User: The target is a replicase from Bacillota.

Target sequence: MGMDIYVGARGSGKTATLIKKSAETGAYILVATKFQAHAVYKQAKEMEYDIPFPLTVSEFFTRDKYFDNSYMKDHGLLIDELRSVLDIAFCGIPIHGATLNLDSLTDIKYLNPDERVSAVDESEQE

Starting nanobody, numbered sequentially along the chain: QVQLVESGGGLVQAEGSLRLSCLVSGDIFSFQLMGWYRQAPGKQREFVARIYSDGETEYADSVRGRFTISKDNSKKTLYLQMGSLQPEDTAVYYCRLDSFGIYWGQGTQVTVSS

This is the structural model for those sequences.
Amino acid sequence: MGMDIYVGARGSGKTATLIKKSAETGAYILVATKFQAHAVYKQAKEMEYDIPFPLTVSEFFTRDKYFDNSYMKDHGLLIDELRSVLDIAFCGIPIHGATLNLDSLTDIKYLNPDERVSAVDESEQE
Amino acid sequence: QVQLVESGGGLVQAEGSLRLSCLVSGDIFSFQLMGWYRQAPGKQREFVARIYSDGETEYADSVRGRFTISKDNSKKTLYLQMGSLQPEDTAVYYCRLDSFGIYWGQGTQVTVSS
Repeated sequence: MGMDIYVGARGSGKTATLIKKSAETGAYILVATKFQAHAVYKQAKEMEYDIPFPLTVSEFFTRDKYFDNSYMKDHGLLIDELRSVLDIAFCGIPIHGATLNLDSLTDIKYLNPDERVSAVDESEQE
Repeated sequence: QVQLVESGGGLVQAEGSLRLSCLVSGDIFSFQLMGWYRQAPGKQREFVARIYSDGETEYADSVRGRFTISKDNSKKTLYLQMGSLQPEDTAVYYCRLDSFGIYWGQGTQVTVSS
């Protein structure tokens, strides 16, 4: 079972797409900083979606060792701004490249601003 | 296992005050967000107030200036101080906790008589 990858330029609706997925599934959105967590949450409120308050990389790795992970295992995670999350997770060590195995992906979805406004829905791409 | 137990609801006259409490039990000692929501009969549950981990607070416009959210970390308790209560505030009030999972209490009834 793979994951969806959303690809698009700035302003293409990537974060809005994740907000809708988070509201639908209950999945946490993982972000690099607390500032980003508040920004995503504010955007979700403006869109009238109720989502879990986004997690930061720091919170995830410093959480209480007795914390039960069952909610996150059941609902999964969504990652907003993958490069920023990786930069924090690896303490700012430069990342010069990465590979993805296409067999590990459910879909690669290409976004643009007009599609974000008119249809934030993957059915058109089938 | 995390449980949220609300208390402090009841019947109060208009213009009166009430303080709700939400006790967090279980193995959770940190959170991203806590808040209060309410649901009147036949209506959707609506946001009332929330407090973020950094202490910043937000209120619904309908309660701003009348309600105050606060927390006591040593007691693992969230509070909602409700003042200048009106019949429109009548609802079941629910506590919410975001702490690496989403948790809701069972609710406590607040009834404001005119």

Advisor: All structures and binding changes here are computed predictions, unconfirmed by measurement.

User: Is Gln32Phe/Tyr52Phe/Glu58Asp/Ile102Thr an upgrade for the nanobody?

Advisor: No, a predicted downgrade. The replacements span all three binding loops, but neither this variant nor the starting design docks reliably, so contacts cannot explain the loss.

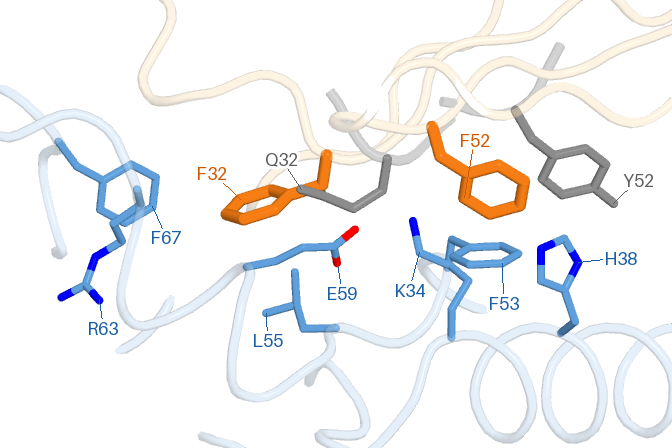
Gln32Phe and Tyr52Phe near target His38, Phe53 and Leu55, with old side chains gray, new ones orange and target residues blue. Each close-up shows one of several predicted models, with close polar atoms joined by dashes; the text counts only contacts that most of the models share.

User: Is Arg50Ile/Phe100Ile likely to strengthen binding?

Advisor: No, it probably weakens it. CDR2 loses a positive charge and CDR3 an aromatic ring. With the binding mode still uncertain, neither loss can be singled out.

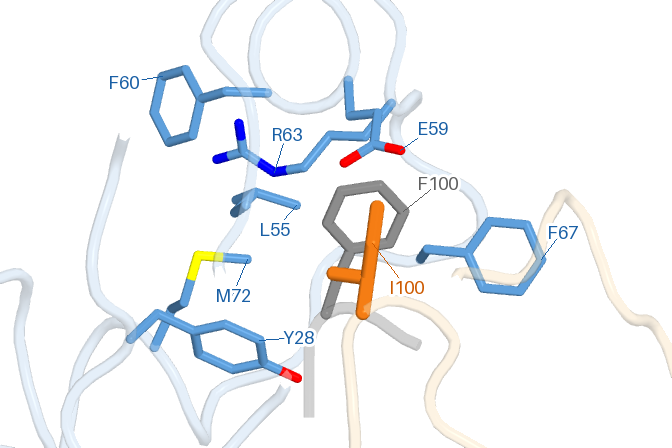
Phe100Ile near target Leu55, Arg63 and Phe67.

User: Is Leu33Asn likely to be harmful to binding?

Advisor: Yes, likely harmful. A polar amide displaces a hydrophobic CDR1 side chain. This position may need a nonpolar group, though no dependable structure shows why.

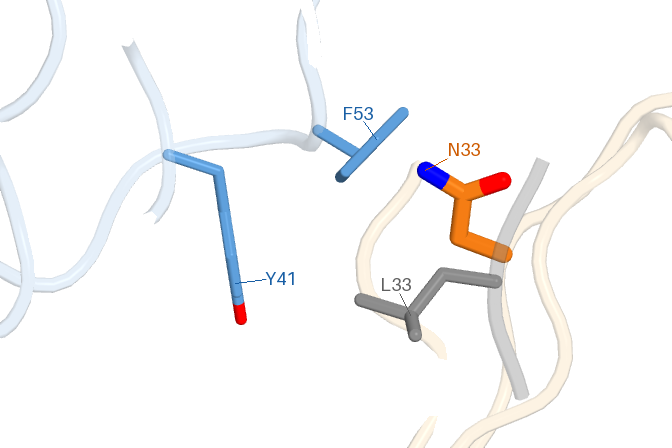
Leu33Asn near target Tyr41 and Phe53.

User: Should Asp27Thr/Ile28Gln/Asp54Glu/Ile102Arg be considered a gain-of-binding variant?

Advisor: No, it is predicted to lose binding. Two isoleucines become polar or charged, possibly costing hydrophobic surface, but the docking remains unresolved.

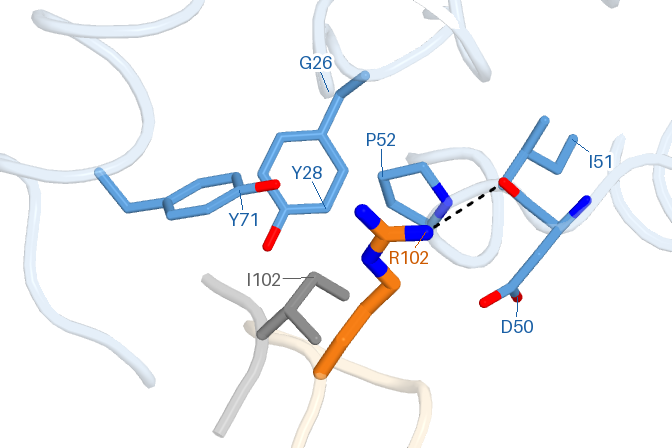
Ile102Arg near target Tyr28, Pro52 and Tyr71.

User: Rate Ser53Ile as positive, negative, or null for affinity.

Advisor: Negative, most likely. A small CDR2 hydroxyl gives way to a branched hydrocarbon, and there are no trustworthy contacts to interpret.

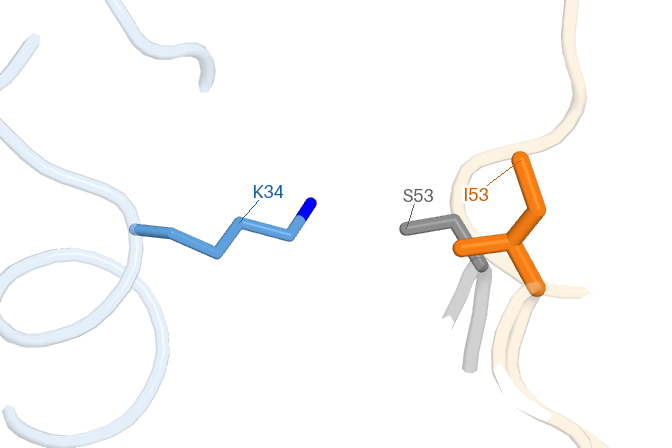
Ser53Ile near target Lys34.

User: Is binding to the target diminished in the Ile28Met/Phe100Gln variant?

Advisor: Yes, diminished in the prediction. Flexible chains replace a branched CDR1 residue and the CDR3 ring. Placement stays ambiguous, leaving the cause open.

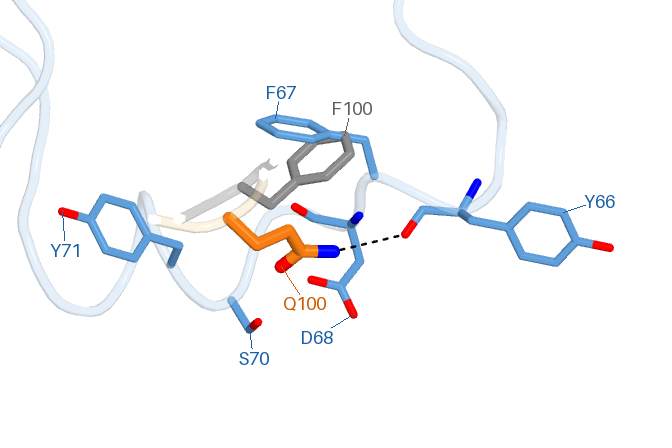
Phe100Gln near target Tyr66, Phe67 and Tyr71, with the old binder laid onto the new pose.

User: Is Arg50Thr/Tyr103Val an upgrade?

Advisor: No, a computed downgrade. Large side chains shrink in CDR2 and CDR3, again without a settled complex. The starting design remains the incumbent.

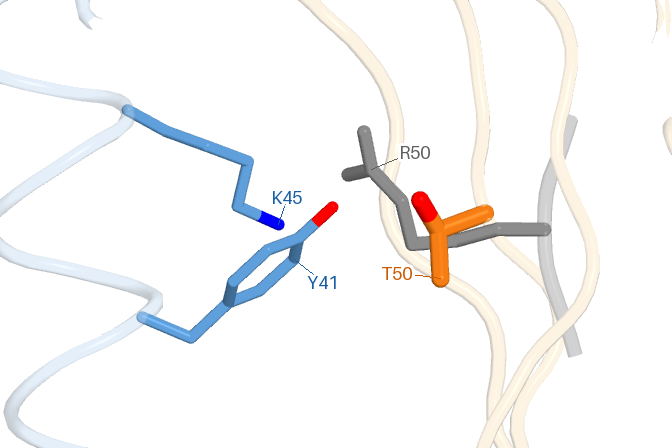
Arg50Thr near target Tyr41 and Lys45.

User: Is Gly26Ala likely to strengthen binding?

Advisor: Yes, likely, and it becomes the incumbent. The nanobody now docks in a credible position, although Ala26 itself makes no consistent target contact. Alanine allows fewer backbone shapes than glycine, so it may help by steadying CDR1.

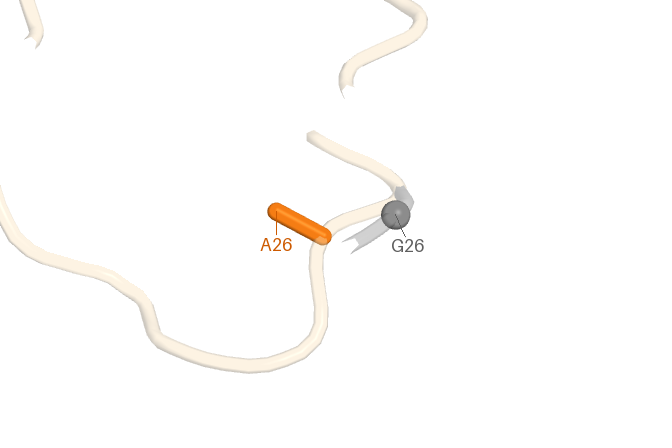
Gly26Ala, with no target residue close enough to draw.

User: Is Ser53Pro likely to be harmful to binding?

Advisor: Yes, likely harmful. The binder's Ser53 only grazes target Lys34, yet with proline the docking becomes unreliable. So light a contact hardly explains that; proline may distort CDR2.

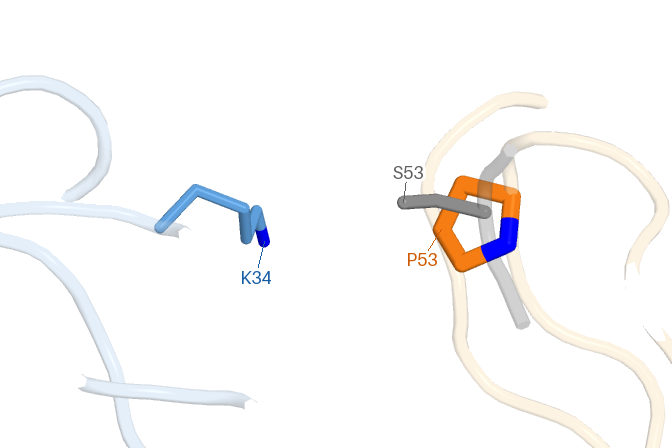
Ser53Pro near target Lys34, laid onto the earlier design's pose.

User: Should Gln32His/Tyr52Phe/Glu58Asp/Ile102Glu be considered a gain-of-binding variant?

Advisor: No, it is predicted to lose binding heavily, along with any clear pose. In the incumbent, Gln32 rests on target Phe53 and Leu55, while Tyr52 and Glu58 hold target Lys45 through a hydrogen bond and a salt bridge. Binder Ile102 lies against target Tyr28, Pro52 and Tyr71. A carboxylate probably suits that hydrophobic patch poorly, but this step cannot isolate it.

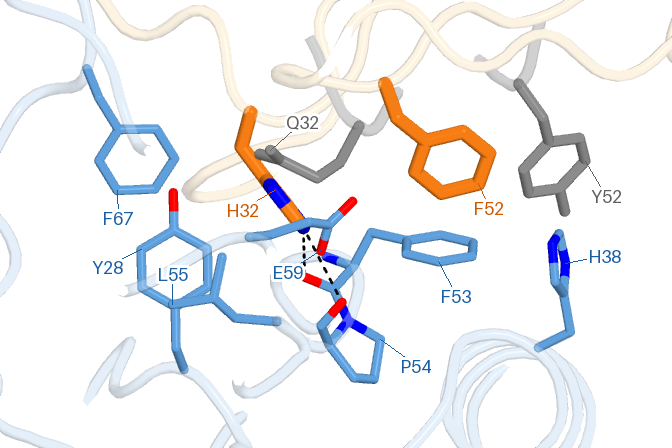
Gln32His and Tyr52Phe near target His38, Phe53 and Leu55.

User: Rate Ser53Gly/Glu58Lys/Phe100Gly/Ile102Leu for affinity.

Advisor: Strongly negative, most likely, and no stable placement survives. Binder Lys58 puts a positive charge where glutamate pairs with target Lys45. Binder Gly100 removes the ring that lies against target Leu55, Glu59, Arg63, Phe67 and Met72. Either could be costly, and the other two replacements may contribute.

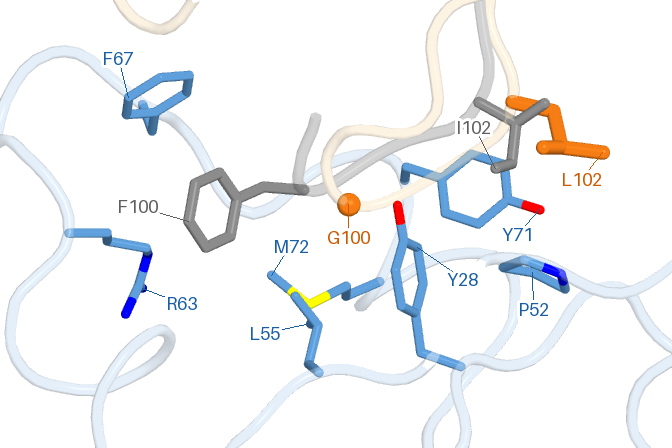
Phe100Gly and Ile102Leu near target Pro52, Leu55, Phe67 and Tyr71, laid onto the earlier design's pose.

User: Is binding diminished in the Asp98Trp variant?

Advisor: Yes, sharply diminished in the model. Asp98, in CDR3, touches target Phe53 and hydrogen-bonds to its backbone. With tryptophan the docking turns uncertain, suggesting that a bulky ring cannot substitute for this small polar anchor.

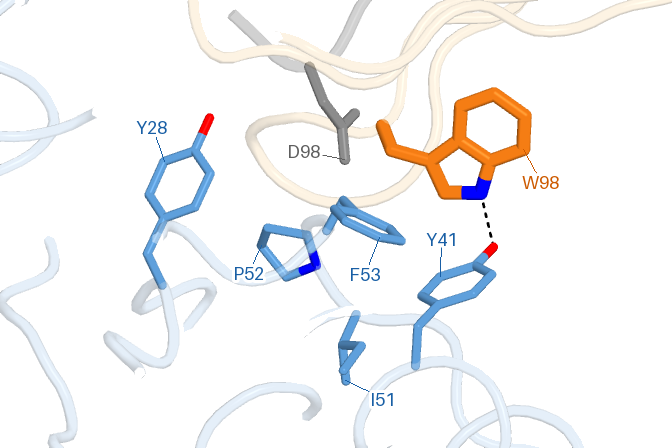
Asp98Trp near target Tyr28, Pro52 and Phe53.

User: Is Asp98Pro an upgrade?

Advisor: No, a large predicted downgrade, also without a dependable pose. Proline is small, so bulk cannot be the whole problem here. Both replacements remove the carboxylate, pointing to the bond with the target's Phe53 backbone, though proline may also bend the loop.

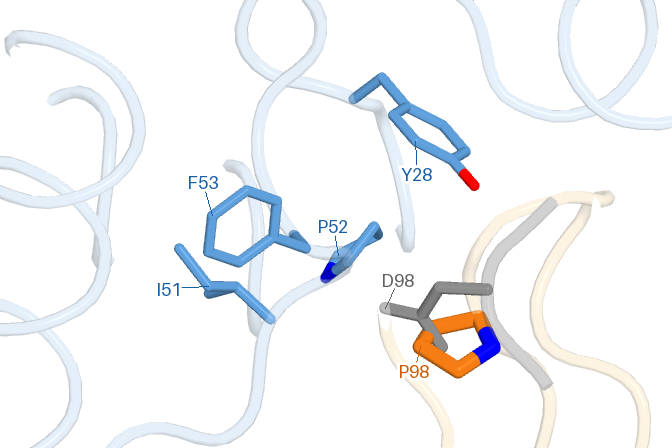
Asp98Pro near target Pro52 and Phe53, laid onto the earlier design's pose.

User: Is Gln32His alone likely to strengthen binding?

Advisor: Yes, likely by a wide margin, making it the incumbent. Histidine meets the same target residues as glutamine, Phe53 and Leu55, and its flat ring may fit them better.

The surrounding contacts shift too. Binder framework Tyr37 gains a hydrogen bond to target Asp50, and binder Asp98 gains one to target Tyr28. Binder Ser30, Tyr52 and Arg96 release target Phe67, His38 and Ile51, respectively. The earlier loss with His32 therefore probably comes from its companions or the combination.

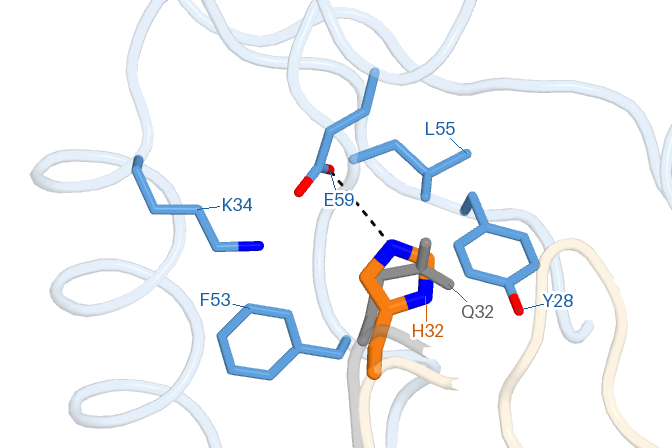
Gln32His near target Phe53, Leu55 and Glu59.

User: Is Tyr52Ile/Ser53Glu/Thr57Leu/Ile102Val likely to be harmful to binding?

Advisor: No, likely beneficial, and all four carry forward. Binder position 53 goes from no lasting contact to a salt bridge with target Lys34 and a hydrogen bond with target His38, despite the nearby negative charge of target Glu59.

Binder Ile52 keeps tyrosine's packing against target Tyr41 and Phe53 but loses its bond to Lys45. Binder Val102 still meets target Pro52 and Tyr71, and position 57 stays clear of the target. Binder Arg96 regains its bond to target Ile51, while Asp98 lets go of target Tyr28. The new charge pair is a plausible source of the gain, but is not tested alone.

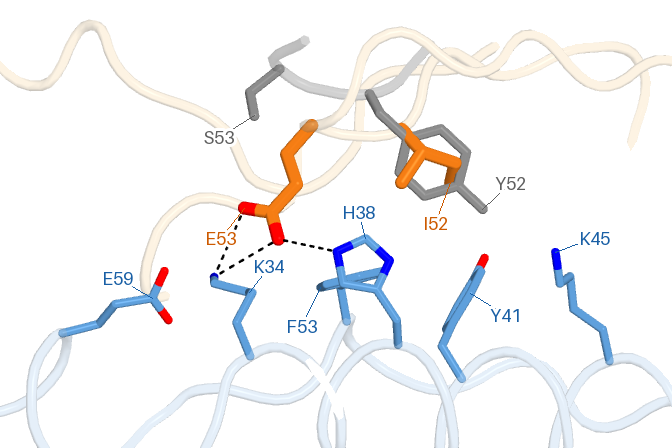
Tyr52Ile and Ser53Glu near target Lys34, His38, Tyr41 and Phe53.

User: Should Glu58Asp/Phe100Tyr be considered a gain-of-binding variant?

Advisor: Yes, it is predicted to gain binding, and becomes the incumbent. The binder's shorter Asp58 keeps the salt bridge to target Lys45, with less packing. Binder Tyr100 retains the ring's contacts with target Leu55, Glu59 and Arg63 and adds Phe67. In CDR1, Ala26 and Asp27 now reach target Tyr66. Broader contact may explain the gain, which belongs to the pair.

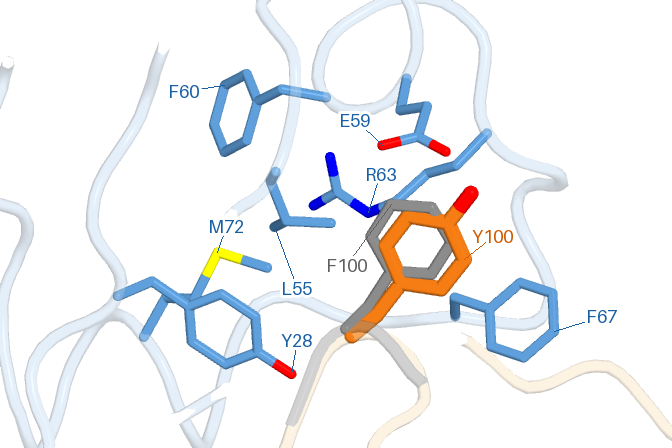
Phe100Tyr near target Leu55, Glu59, Arg63 and Phe67.

User: Rate Glu53Ser/Asp98Glu/Tyr100Phe/Val102Ile for affinity.

Advisor: Strongly negative, most likely. Binder Ser53 hydrogen-bonds to target Lys34 but gives up the salt bridge and the bond to His38. Binder Glu98 still reaches the target's Phe53 backbone, Phe100 adds contacts with target Tyr28 and Met72, and Ile102 loses target Pro52.

Elsewhere, the nanobody gains contact with target Phe67 but loses hydrogen bonds to target Tyr66 and Asp50. The lost polar links may outweigh the added packing, though no single replacement can be blamed.

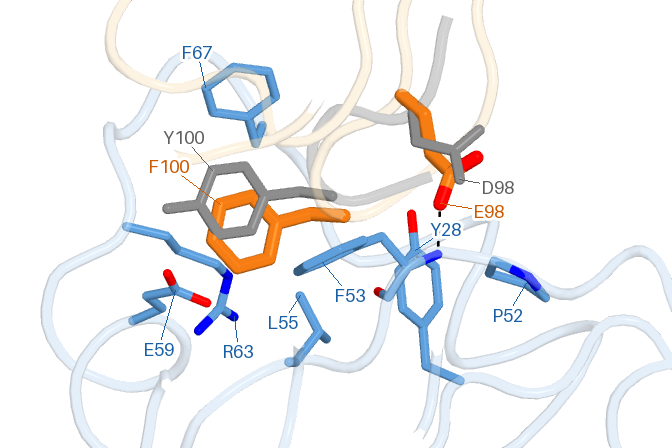
Tyr100Phe and Asp98Glu near target Pro52, Phe53, Leu55 and Phe67.

User: Is binding diminished in the Tyr100His variant?

Advisor: Yes, it is expected to be diminished. Histidine keeps target Leu55 and Phe67, adds Met72 and bonds to the Glu59 backbone, but no longer lies against Glu59 and Arg63. CDR1 also loses contacts with target Tyr66 and Asp64. The smaller, more polar ring probably fills this site less well.

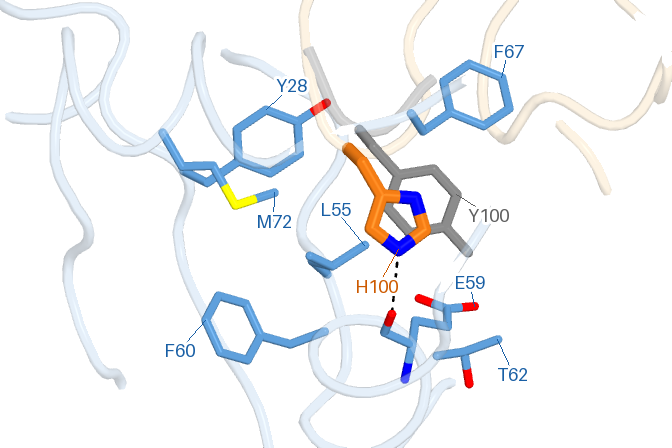
Tyr100His near target Leu55, Glu59, Phe67 and Met72.

User: Is Ala26Gly/Glu56Asp/Asp98Val/Tyr100Phe an upgrade?

Advisor: No, a steep predicted downgrade, with no reliable docking. It removes the binder's Ala26 methyl beside target Tyr66, shortens the acid paired with target Lys45, and strips the hydroxyl from Tyr100. Binder Val98 also lacks the carboxylate that bonds to the target's Phe53 backbone. That fits the earlier losses at position 98, although the effects cannot be separated.

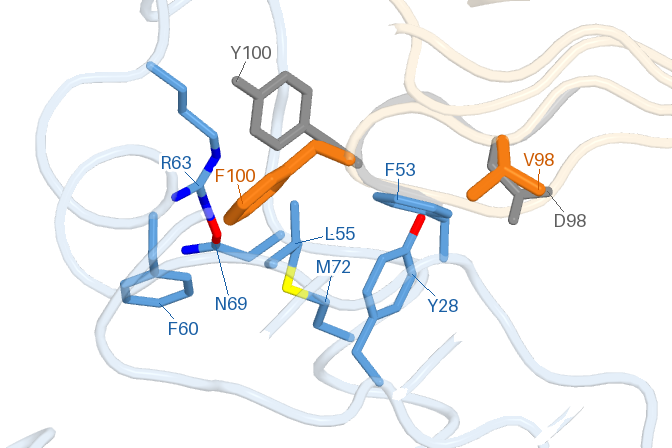
Tyr100Phe and Asp98Val near target Tyr28, Phe53 and Leu55, laid onto the earlier design's pose.

User: Which design is best overall, and what does this target want?

Advisor: The best carries Gly26Ala/Gln32His/Tyr52Ile/Ser53Glu/Thr57Leu/Glu58Asp/Phe100Tyr/Ile102Val. Its predicted binding is far better than the start's, with a confidently modelled interface.

Final sequence: QVQLVESGGGLVQAEGSLRLSCLVSADIFSFHLMGWYRQAPGKQREFVARIIEDGELDYADSVRGRFTISKDNSKKTLYLQMGSLQPEDTAVYYCRLDSYGVYWGQGTQVTVSS

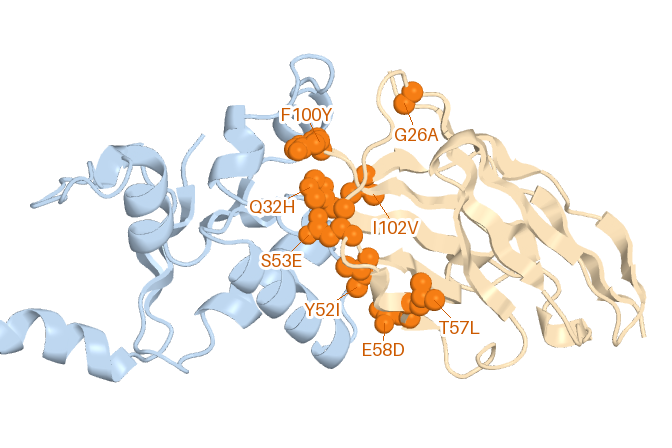
The whole final complex, target pale blue and binder pale orange, with side chains that differ from the start as orange spheres.

The predictions favor covering the target's aromatic and hydrophobic surface. Binder Leu33 and Ile52 supply nonpolar side chains for target Tyr41 and Phe53, and binder His32 lays a ring against target Phe53 and hydrogen-bonds to Glu59. Binder position 100 suits a large aromatic across target Leu55, Arg63 and Phe67, while 102 suits a compact hydrophobe at target Pro52 and Tyr71. Alanine is preferred to glycine at binder position 26, where CDR1 meets target Tyr66.

They also favor matched polar partners: binder acids at 53 for target Lys34 and at 56 and 58 for target Lys45, binder Tyr37 and Arg96 for target Asp50, and binder Asp98 for the target's Phe53 backbone.

In the binder, they argue against tryptophan or proline at 98, isoleucine or proline at 53, asparagine at 33 and histidine at 100. Lysine at 58 and charged residues at 102 also look unfavorable, though only on evidence from combined replacements.